Minibinder variants against RelE

The target was RelE, the mRNA-degrading endonuclease of a RelBE toxin-antitoxin system from Pseudonocardiaceae.

Target sequence: MTKLNHDASPSAYGVRMSEQAEKGLKQLRPERLADTAMSFIWNDLPSDPTEYGDYGRKLHGALTGKYSAKRKKFRIVYRITSNPDMIEILEIHPR

Starting binder sequence: MSIEKLIEALENFSKTTIYYIIKIEVKKLKKKGDLDIEEILKNLSPEQRIKFLKAFEKVEKELNQ

The predicted pose of the binder on its target:
């Protein structure tokens, strides 16, 4: 990942978690990976979850309208809504 | 984590997600020697205190094992 320092406007997007995402989070092993994934979702992704930030990519085909963020040991699928600006985490999976 | 961001977490997530958020933040504060539960509780409503304390008890249990 070649991202630059990201600065705090950590309230730029709100965060919600679906039941499926919570299930995926609880299933990540080792437990520290779940901590890392939650920290990414809560502290990093909300600063710019769009394809113009450091993390997100648009998905296509059957998943049009959704985004993916891939990290070394996990990936998430999420959607972005506006008014208010929110991300909803839909799926969390090991890589 | 600011008090405003903590309140956001307590108001908008299920118990599972709150637990992970509190675990992450408590670990950070303990490392820095900055964990002050009384200061946190002072800034929360009674309902928010209940949610925080339930999560914090689980976190303490996990961290003290």
């Amino acid at each position: 990942m070649t991202k630059l320092n990201h600065d705090a406007s950590p309230s730029a997007y709100g965060v919600r978690m679906s039941e499926q995402a919570e299930k995926g989070l609880k299933q990540l092993r080792p437990e520290r990976l779940a901590d890392t994934a939650m920290s990414f979702i809560w502290n990093d992704l909300p600063s710019d979850p769009t394809e113009y930030g450091d993390y997100g990519r648009k998905l296509h085909g059957a998943l049009t309208g959704k985004y993916s963020a891939k990290r070394k040991k996990f990936r998430i699928v999420y959607r972005i809504t506006s008014n208010p600006d929110m991300i909803e985490i839909l799926e969390i999976h090991p890589r | 984590m600011s008090i405003e961001k903590l309140i956001e977490a307590l108001e908008n997530f299920s118990k599972t997600t709150i637990y992970y958020i509190i675990k992450i933040e408590v670990k950070k504060l303990k490392k820095k020697g900055d964990l002050d539960i009384e200061e946190i509780l002072k800034n929360l409503s009674p309902e928010q205190r209940i949610k925080f304390l339930k999560a914090f008890e689980k976190v303490e249990k996990e961290l003290n094992q």

All structures and outcomes here were computed predictions, and none was tested experimentally.

The first variant carried E8→D in the binder's first helix, and its predicted affinity roughly matched that of the starting design. E8 had rested against target W42, whereas the shorter aspartate formed a salt bridge with target R16, which binder N12 now touched as well. The new contacts brought no clear benefit, and the starting design remained the baseline.

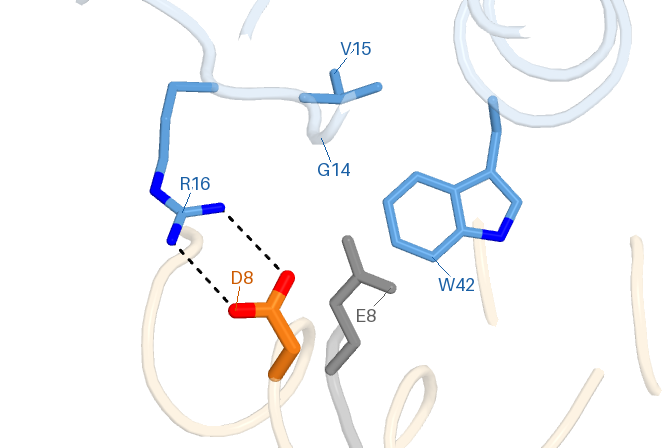
Binder mutation E8→D near target G14, V15, R16 and W42, with the old side chain gray, the new one orange and target residues blue. These views use one predicted model apiece and draw its polar contacts as dashes; the description keeps to bonds found in a majority of the models.

The binder was changed by Y20→F + I24→V in its second helix, and predicted binding improved. Without the hydroxyl, position 20 lost its hydrogen bond to target E31 but packed against that residue while still contacting target L25, A34 and M38. V24 kept the contacts with target M38 and S39 and added D35. Binder Y19 now hydrogen-bonded to target E31, and binder E25 to target N43. The helix may have seated better, though neither mutation could be credited alone. This variant became the baseline.

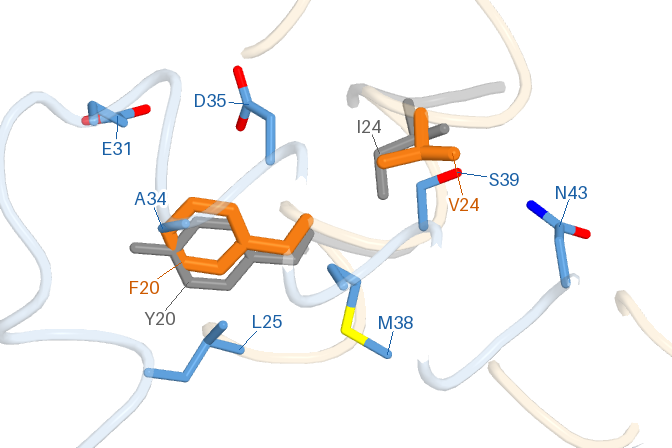
Binder Y20→F + I24→V with target L25, E31, A34, D35, M38, S39 and N43.

Adding M1→Q + T16→E was expected to make binding much weaker. At the start of the binder's second helix, E16 still lay against target K26 and gained a salt bridge to it, while the N-terminal residue lost its faint contact with target W42. Binder V24 also left target D35, and binder E25 moved its hydrogen bond from target N43 to W42. These shifts did not clearly explain so large a drop, and the pair was discarded.

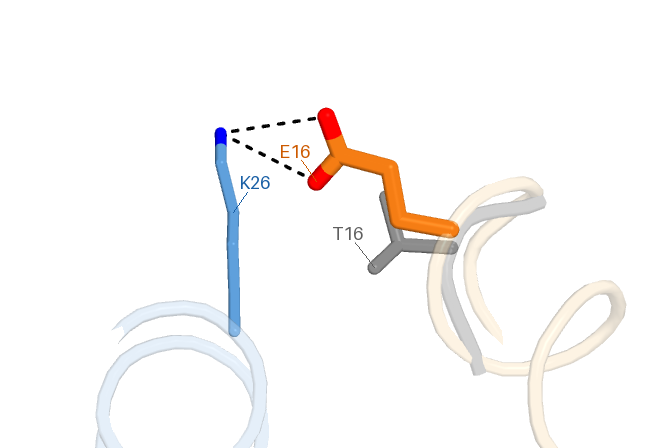
Binder T16→E beside target K26.

The K28→R variant's predicted engagement with the target faded sharply. K28, further along the binder's second helix, had hydrogen-bonded to target N43, but arginine found no stable partner. The charge was unchanged, so the bulkier end of the side chain may have fitted poorly. Lysine stayed.

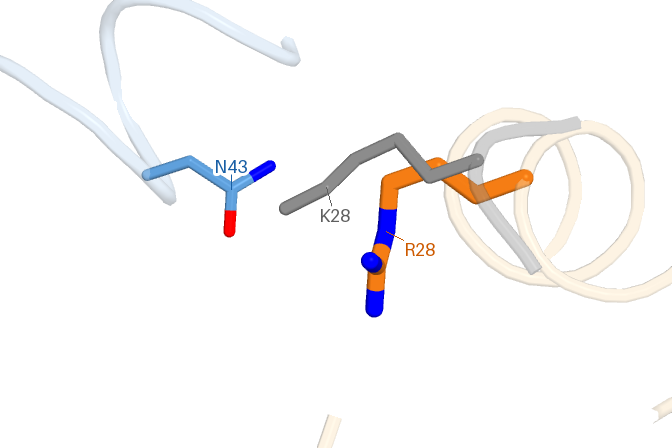
Binder K28→R near target N43.

With A9→M, computed affinity decreased steeply. Both residues sat against target W42 from the binder's first helix, so the contacts offered no explanation. There may simply have been too little room for methionine, and alanine was kept.

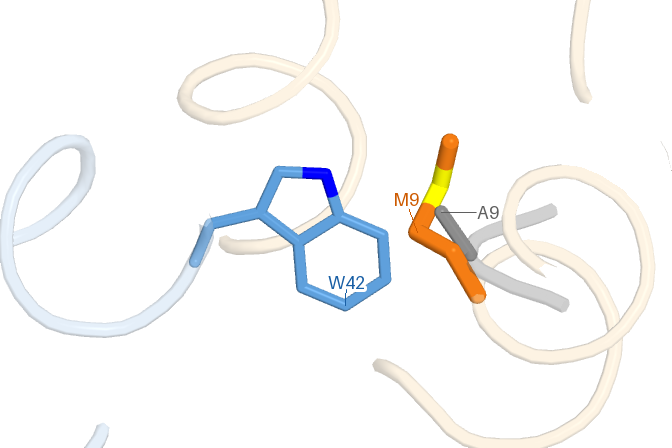
Binder A9→M against target W42.

Variant F13→M + E25→N had far lower predicted affinity than the baseline. From the loop between the binder's first two helices, F13 had bridged target strand residues V15, R16 and M17 and the helical W42. Methionine contacted only the strand. Binder N25 lost the hydrogen bond to target N43 and merely grazed W42, and binder Y19 and F20 left target E31. Either mutation could have loosened the hold around target W42, and neither was kept.

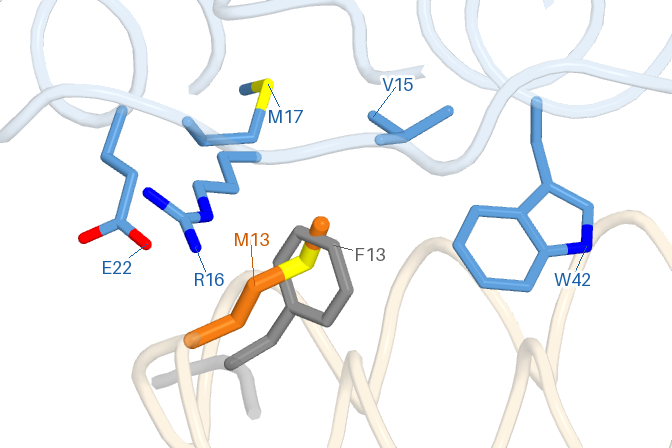
Binder F13→M with target V15, R16, M17, E22 and W42.

The binder was next changed by K23→P, which severely impaired modelled binding. K23 had formed salt bridges with target E31 and D35, and the variant could not be placed reliably on the target. Proline removed the positive charge and probably also disrupted the second helix, since it cannot donate a backbone hydrogen bond. The mutation was dropped.

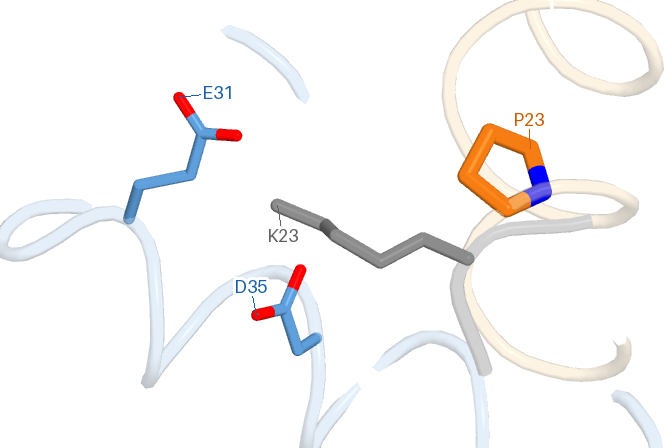
Binder K23→P laid onto the earlier design's pose, with target E31 and D35.

Adding I21→F + K28→E was predicted to weaken binding greatly. Binder I21 had nestled against target M38 and W42, and binder K28 had bonded to target N43. The variant had no dependable bound arrangement. Crowding by the ring and the reversal of charge were both plausible causes, and the baseline stood.

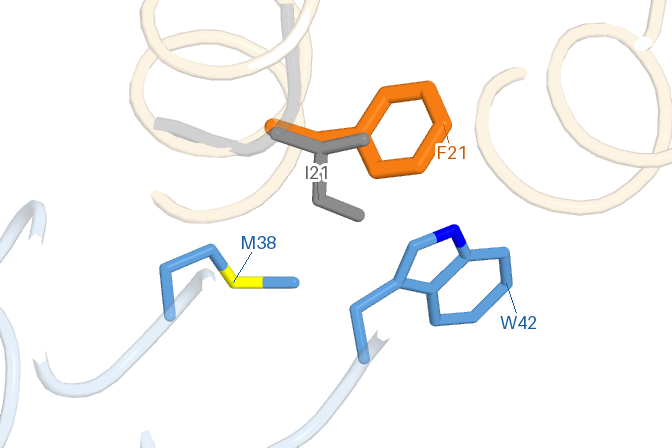
Binder I21→F with target M38 and W42.

The S14→D variant likely engaged the target less well. In the binder's loop, serine had hydrogen-bonded to target E22. Aspartate made a backbone hydrogen bond to that residue and a salt bridge to target K26, but it also put a negative charge next to E22. Repulsion may have outweighed the gains, and serine was retained.

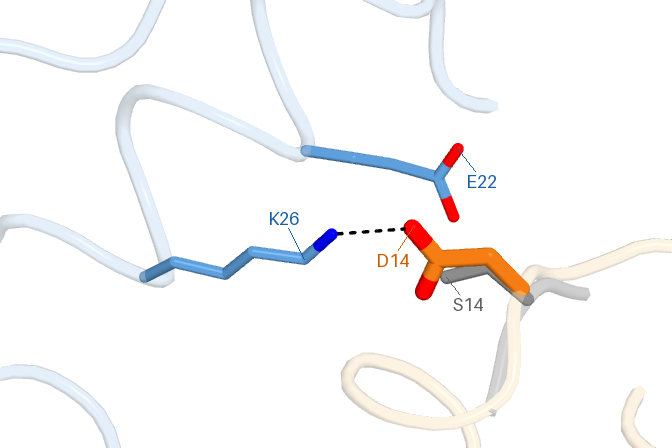
Binder S14→D with target E22 and K26.

With F13→D + E25→S, predicted affinity fell a long way. Binder D13 only brushed target V15 and R16, and binder S25 lost target N43 and hardly reached W42. Binder T17 picked up target M17, but binder A9 left target W42, and binder Y19 and F20 left target E31. A small charged residue was probably a poor substitute for the ring on this largely nonpolar patch, although the mutations were not separated here. Both were discarded.

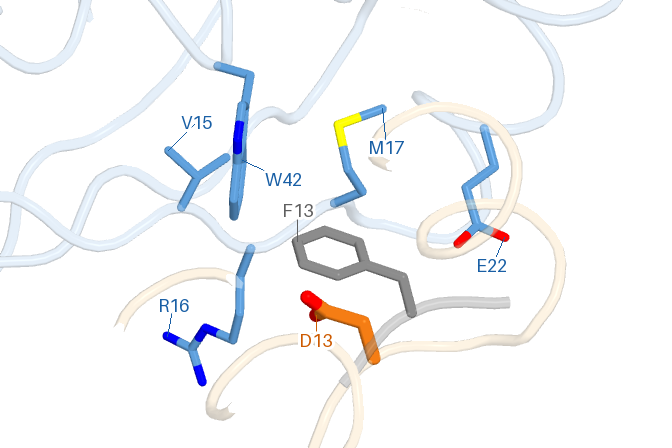
Binder F13→D with target V15, R16, M17, E22 and W42.

Variant E8→D, now made on the baseline containing F20 and V24, showed increased predicted affinity. Here binder E8 had only skimmed target G14, V15 and W42. D8 again formed a salt bridge with target R16, supported by packing from binder N12. Binder S14 also gained a backbone hydrogen bond to target E22, and binder T17 packed against it. Since the same mutation had been neutral earlier, its value appeared to depend on the rest of the interface. This became the baseline.

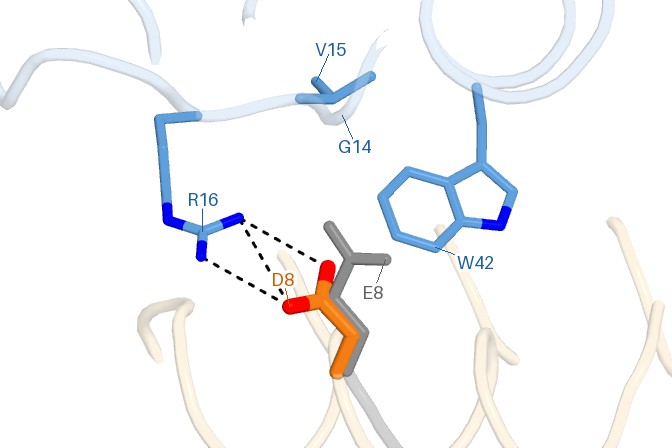
Binder E8→D with target G14, V15, R16 and W42.

The binder was changed by K5→I, and a large impairment of binding was predicted. From the first helix, K5 had lain against target W42 and hydrogen-bonded to its backbone. Isoleucine, unable to make that side-chain bond, contacted target L4 and H6 instead as the binder shifted. Binder M1 and A9 lost target W42, and binder S14 lost its backbone bond to target E22. The lysine seemed to act as an anchor and was kept.

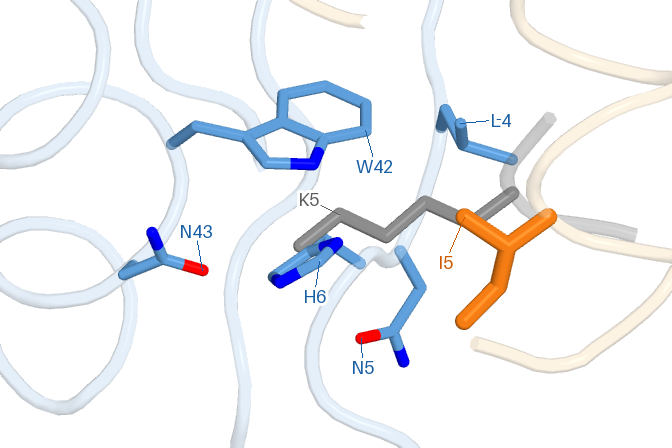
Binder K5→I with target L4, N5, H6, W42 and N43.

Adding M1→W was expected to make binding far weaker. The binder's N-terminal methionine had rested on target W42 in this baseline, while tryptophan made only glancing contact with target L4 and N5. The rigid ring may not have fitted where the flexible chain had, and it was not adopted.

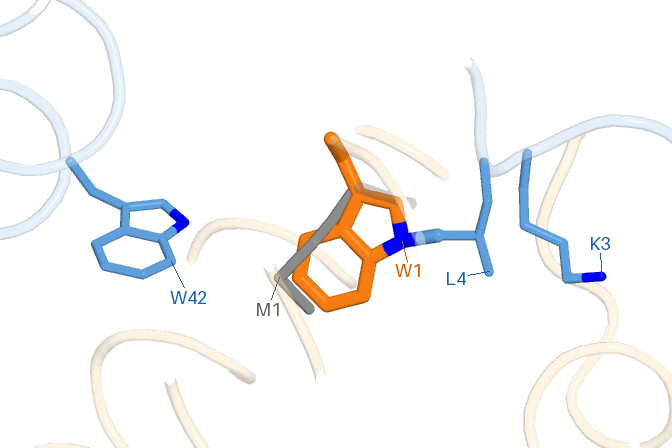
Binder M1→W with target K3, L4 and W42.

The E25→Y + E62→L variant's modelled engagement faded greatly. Binder Y25 lost the hydrogen bond to target N43, and neither new residue held a lasting contact. Binder S14 and T17 also gave up some contact with target E22. Replacing E62 in the binder's fourth helix removed a like charge near target E31, but any relief was insufficient, and the pair was dropped.

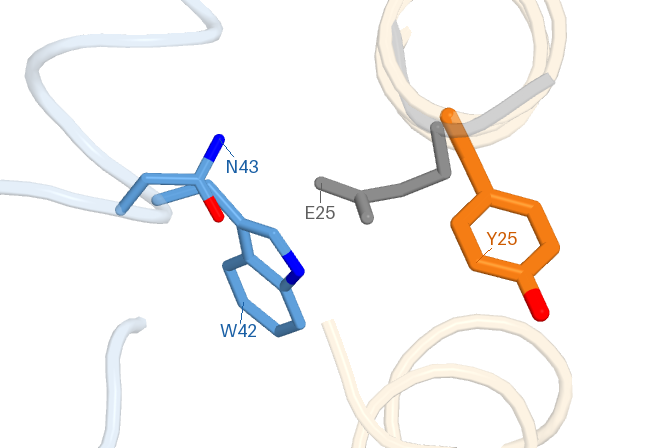
Binder E25→Y with target W42 and N43.

With K5→T + F20→L, affinity was predicted to decrease drastically, and no trustworthy complex emerged. Threonine was probably too short to reach the backbone of target W42, and leucine may have covered less of the patch at target L25, E31, A34 and M38. Their separate effects were unknown, and the baseline was unchanged.

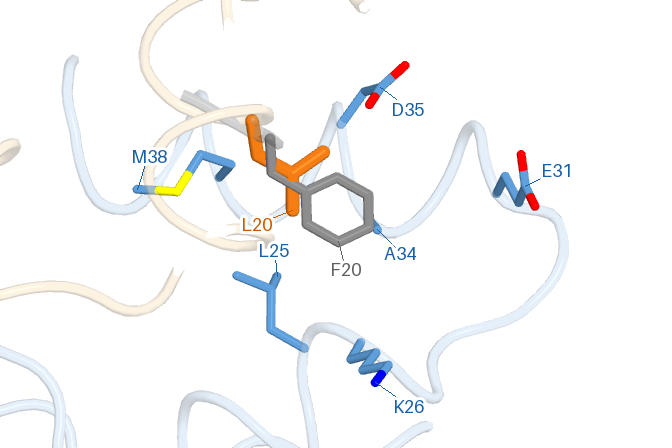
Binder F20→L with target L25, K26, E31, A34, D35 and M38.

Variant K27→Y had lower computed affinity than the baseline. K27, in the binder's second helix, had formed a salt bridge with target D35, whereas the neutral tyrosine made no persistent contact. Binder S14 also lost its backbone bond to target E22. The acidic site apparently preferred a positive partner, and lysine stayed.

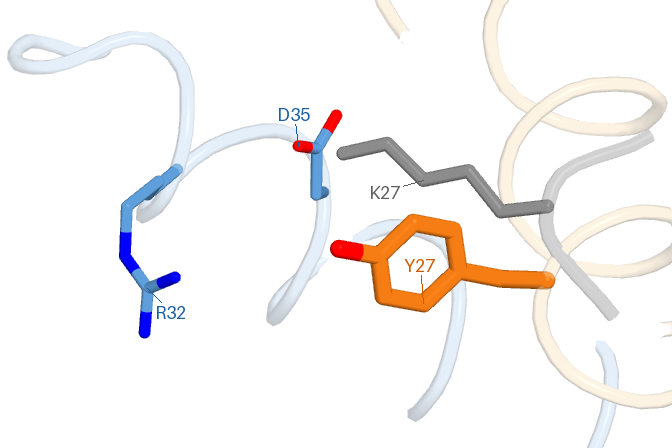
Binder K27→Y with target R32 and D35.

The binder was changed by E25→S alone, which impaired predicted binding. Serine lost the hydrogen bond to target N43, presumably for lack of reach, and scarcely touched target W42. Binder M1 also came off that tryptophan. The decline was smaller than with F13→D + E25→S, suggesting that F13→D had added harm, although the baselines differed. Glutamate was retained.

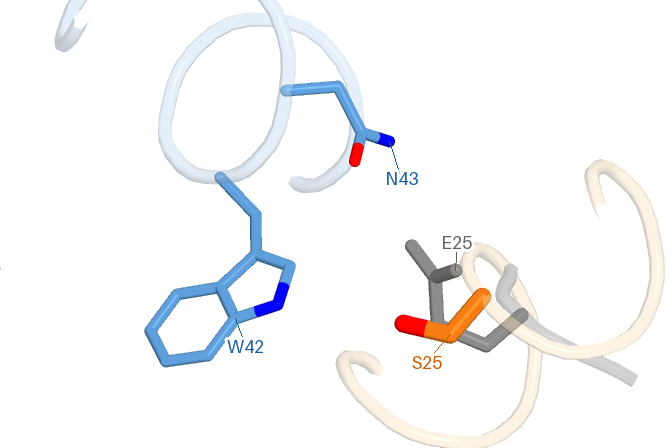
Binder E25→S with target W42 and N43.

Adding F20→H + V24→P was predicted to make binding much weaker, and the binder's position became uncertain. Both original residues had packed against target M38 and its neighbors. Histidine brought polarity to a mostly nonpolar patch, and proline probably distorted the second helix. Neither was carried forward.

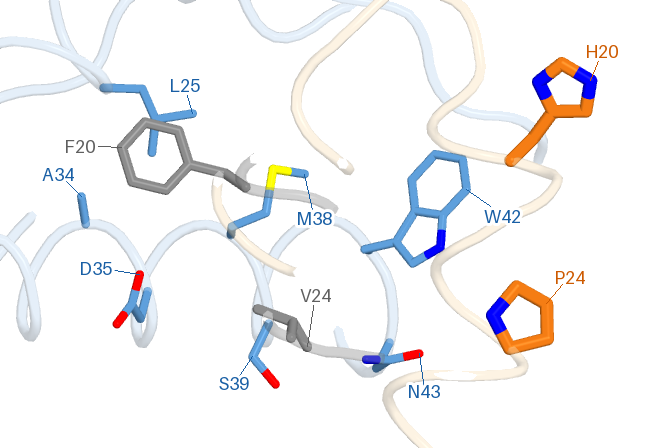
Binder F20→H + V24→P laid onto the earlier design's pose, with target L25, A34, D35, M38, S39, W42 and N43.

The K5→R variant's engagement with the target was predicted to strengthen. Arginine preserved both the packing on target W42 and the hydrogen bond to its backbone, and binder Y19 gained packing against target E31. The flat guanidinium group may have suited the tryptophan better, though the largely unchanged contacts did not establish this. The mutation was kept.

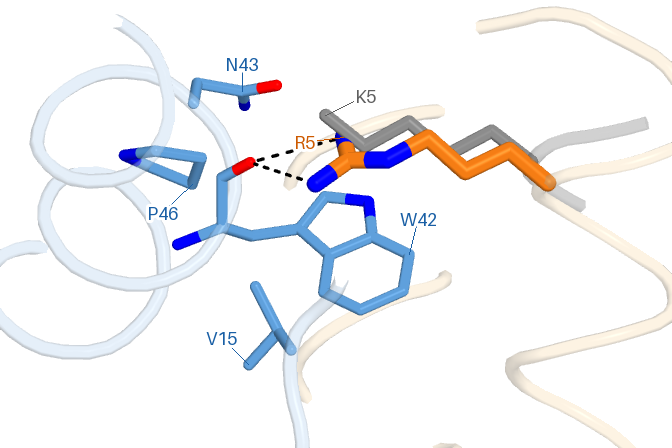
Binder K5→R with target V15, W42, N43 and P46.

That variant was the best overall. It combined K5→R + E8→D + Y20→F + I24→V, had a confidently modelled interface and was predicted to bind far better than the starting design.

Final binder sequence: MSIERLIDALENFSKTTIYFIIKVEVKKLKKKGDLDIEEILKNLSPEQRIKFLKAFEKVEKELNQ

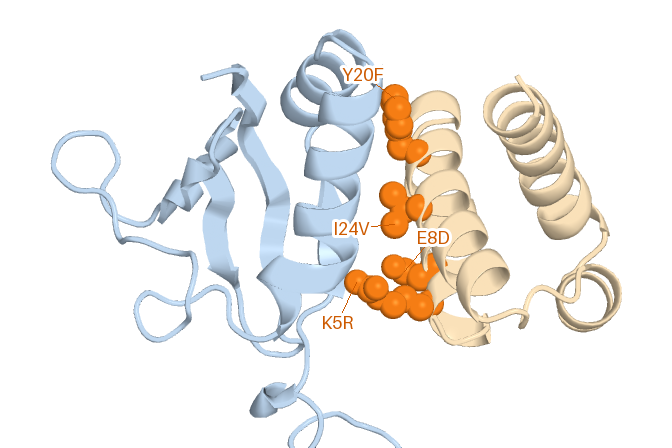
The final complex, with the target pale blue, the binder pale orange and side chains that differ from the start as orange spheres.

The predictions favored a binder that closely surrounded target W42. This took a long hydrogen-bond donor at binder position 5, preferably arginine, together with methionine at 1, a small residue at 9 and phenylalanine at 13 spanning across to the target's strand. Binder F20, I21 and V24 supplied nonpolar packing around target M38, though these positions were changed only alongside other mutations.

Around that core, the predictions favored positive side chains at binder 23 and 27 for the acidic patch of target E31 and D35, and aspartate at binder 8 for target R16. Neutral hydroxyls at binder 14 and 17 served target E22, as binder Y19 served target E31. Glutamate at binder 25 reached target N43, and lysine was preferred to arginine at binder 28. The changes to avoid were added bulk beside target W42, loss of the bond to its backbone, shortening of binder E25, a negative charge next to target E22 and proline in the binder's second helix. A new salt bridge alone did not ensure better predicted binding.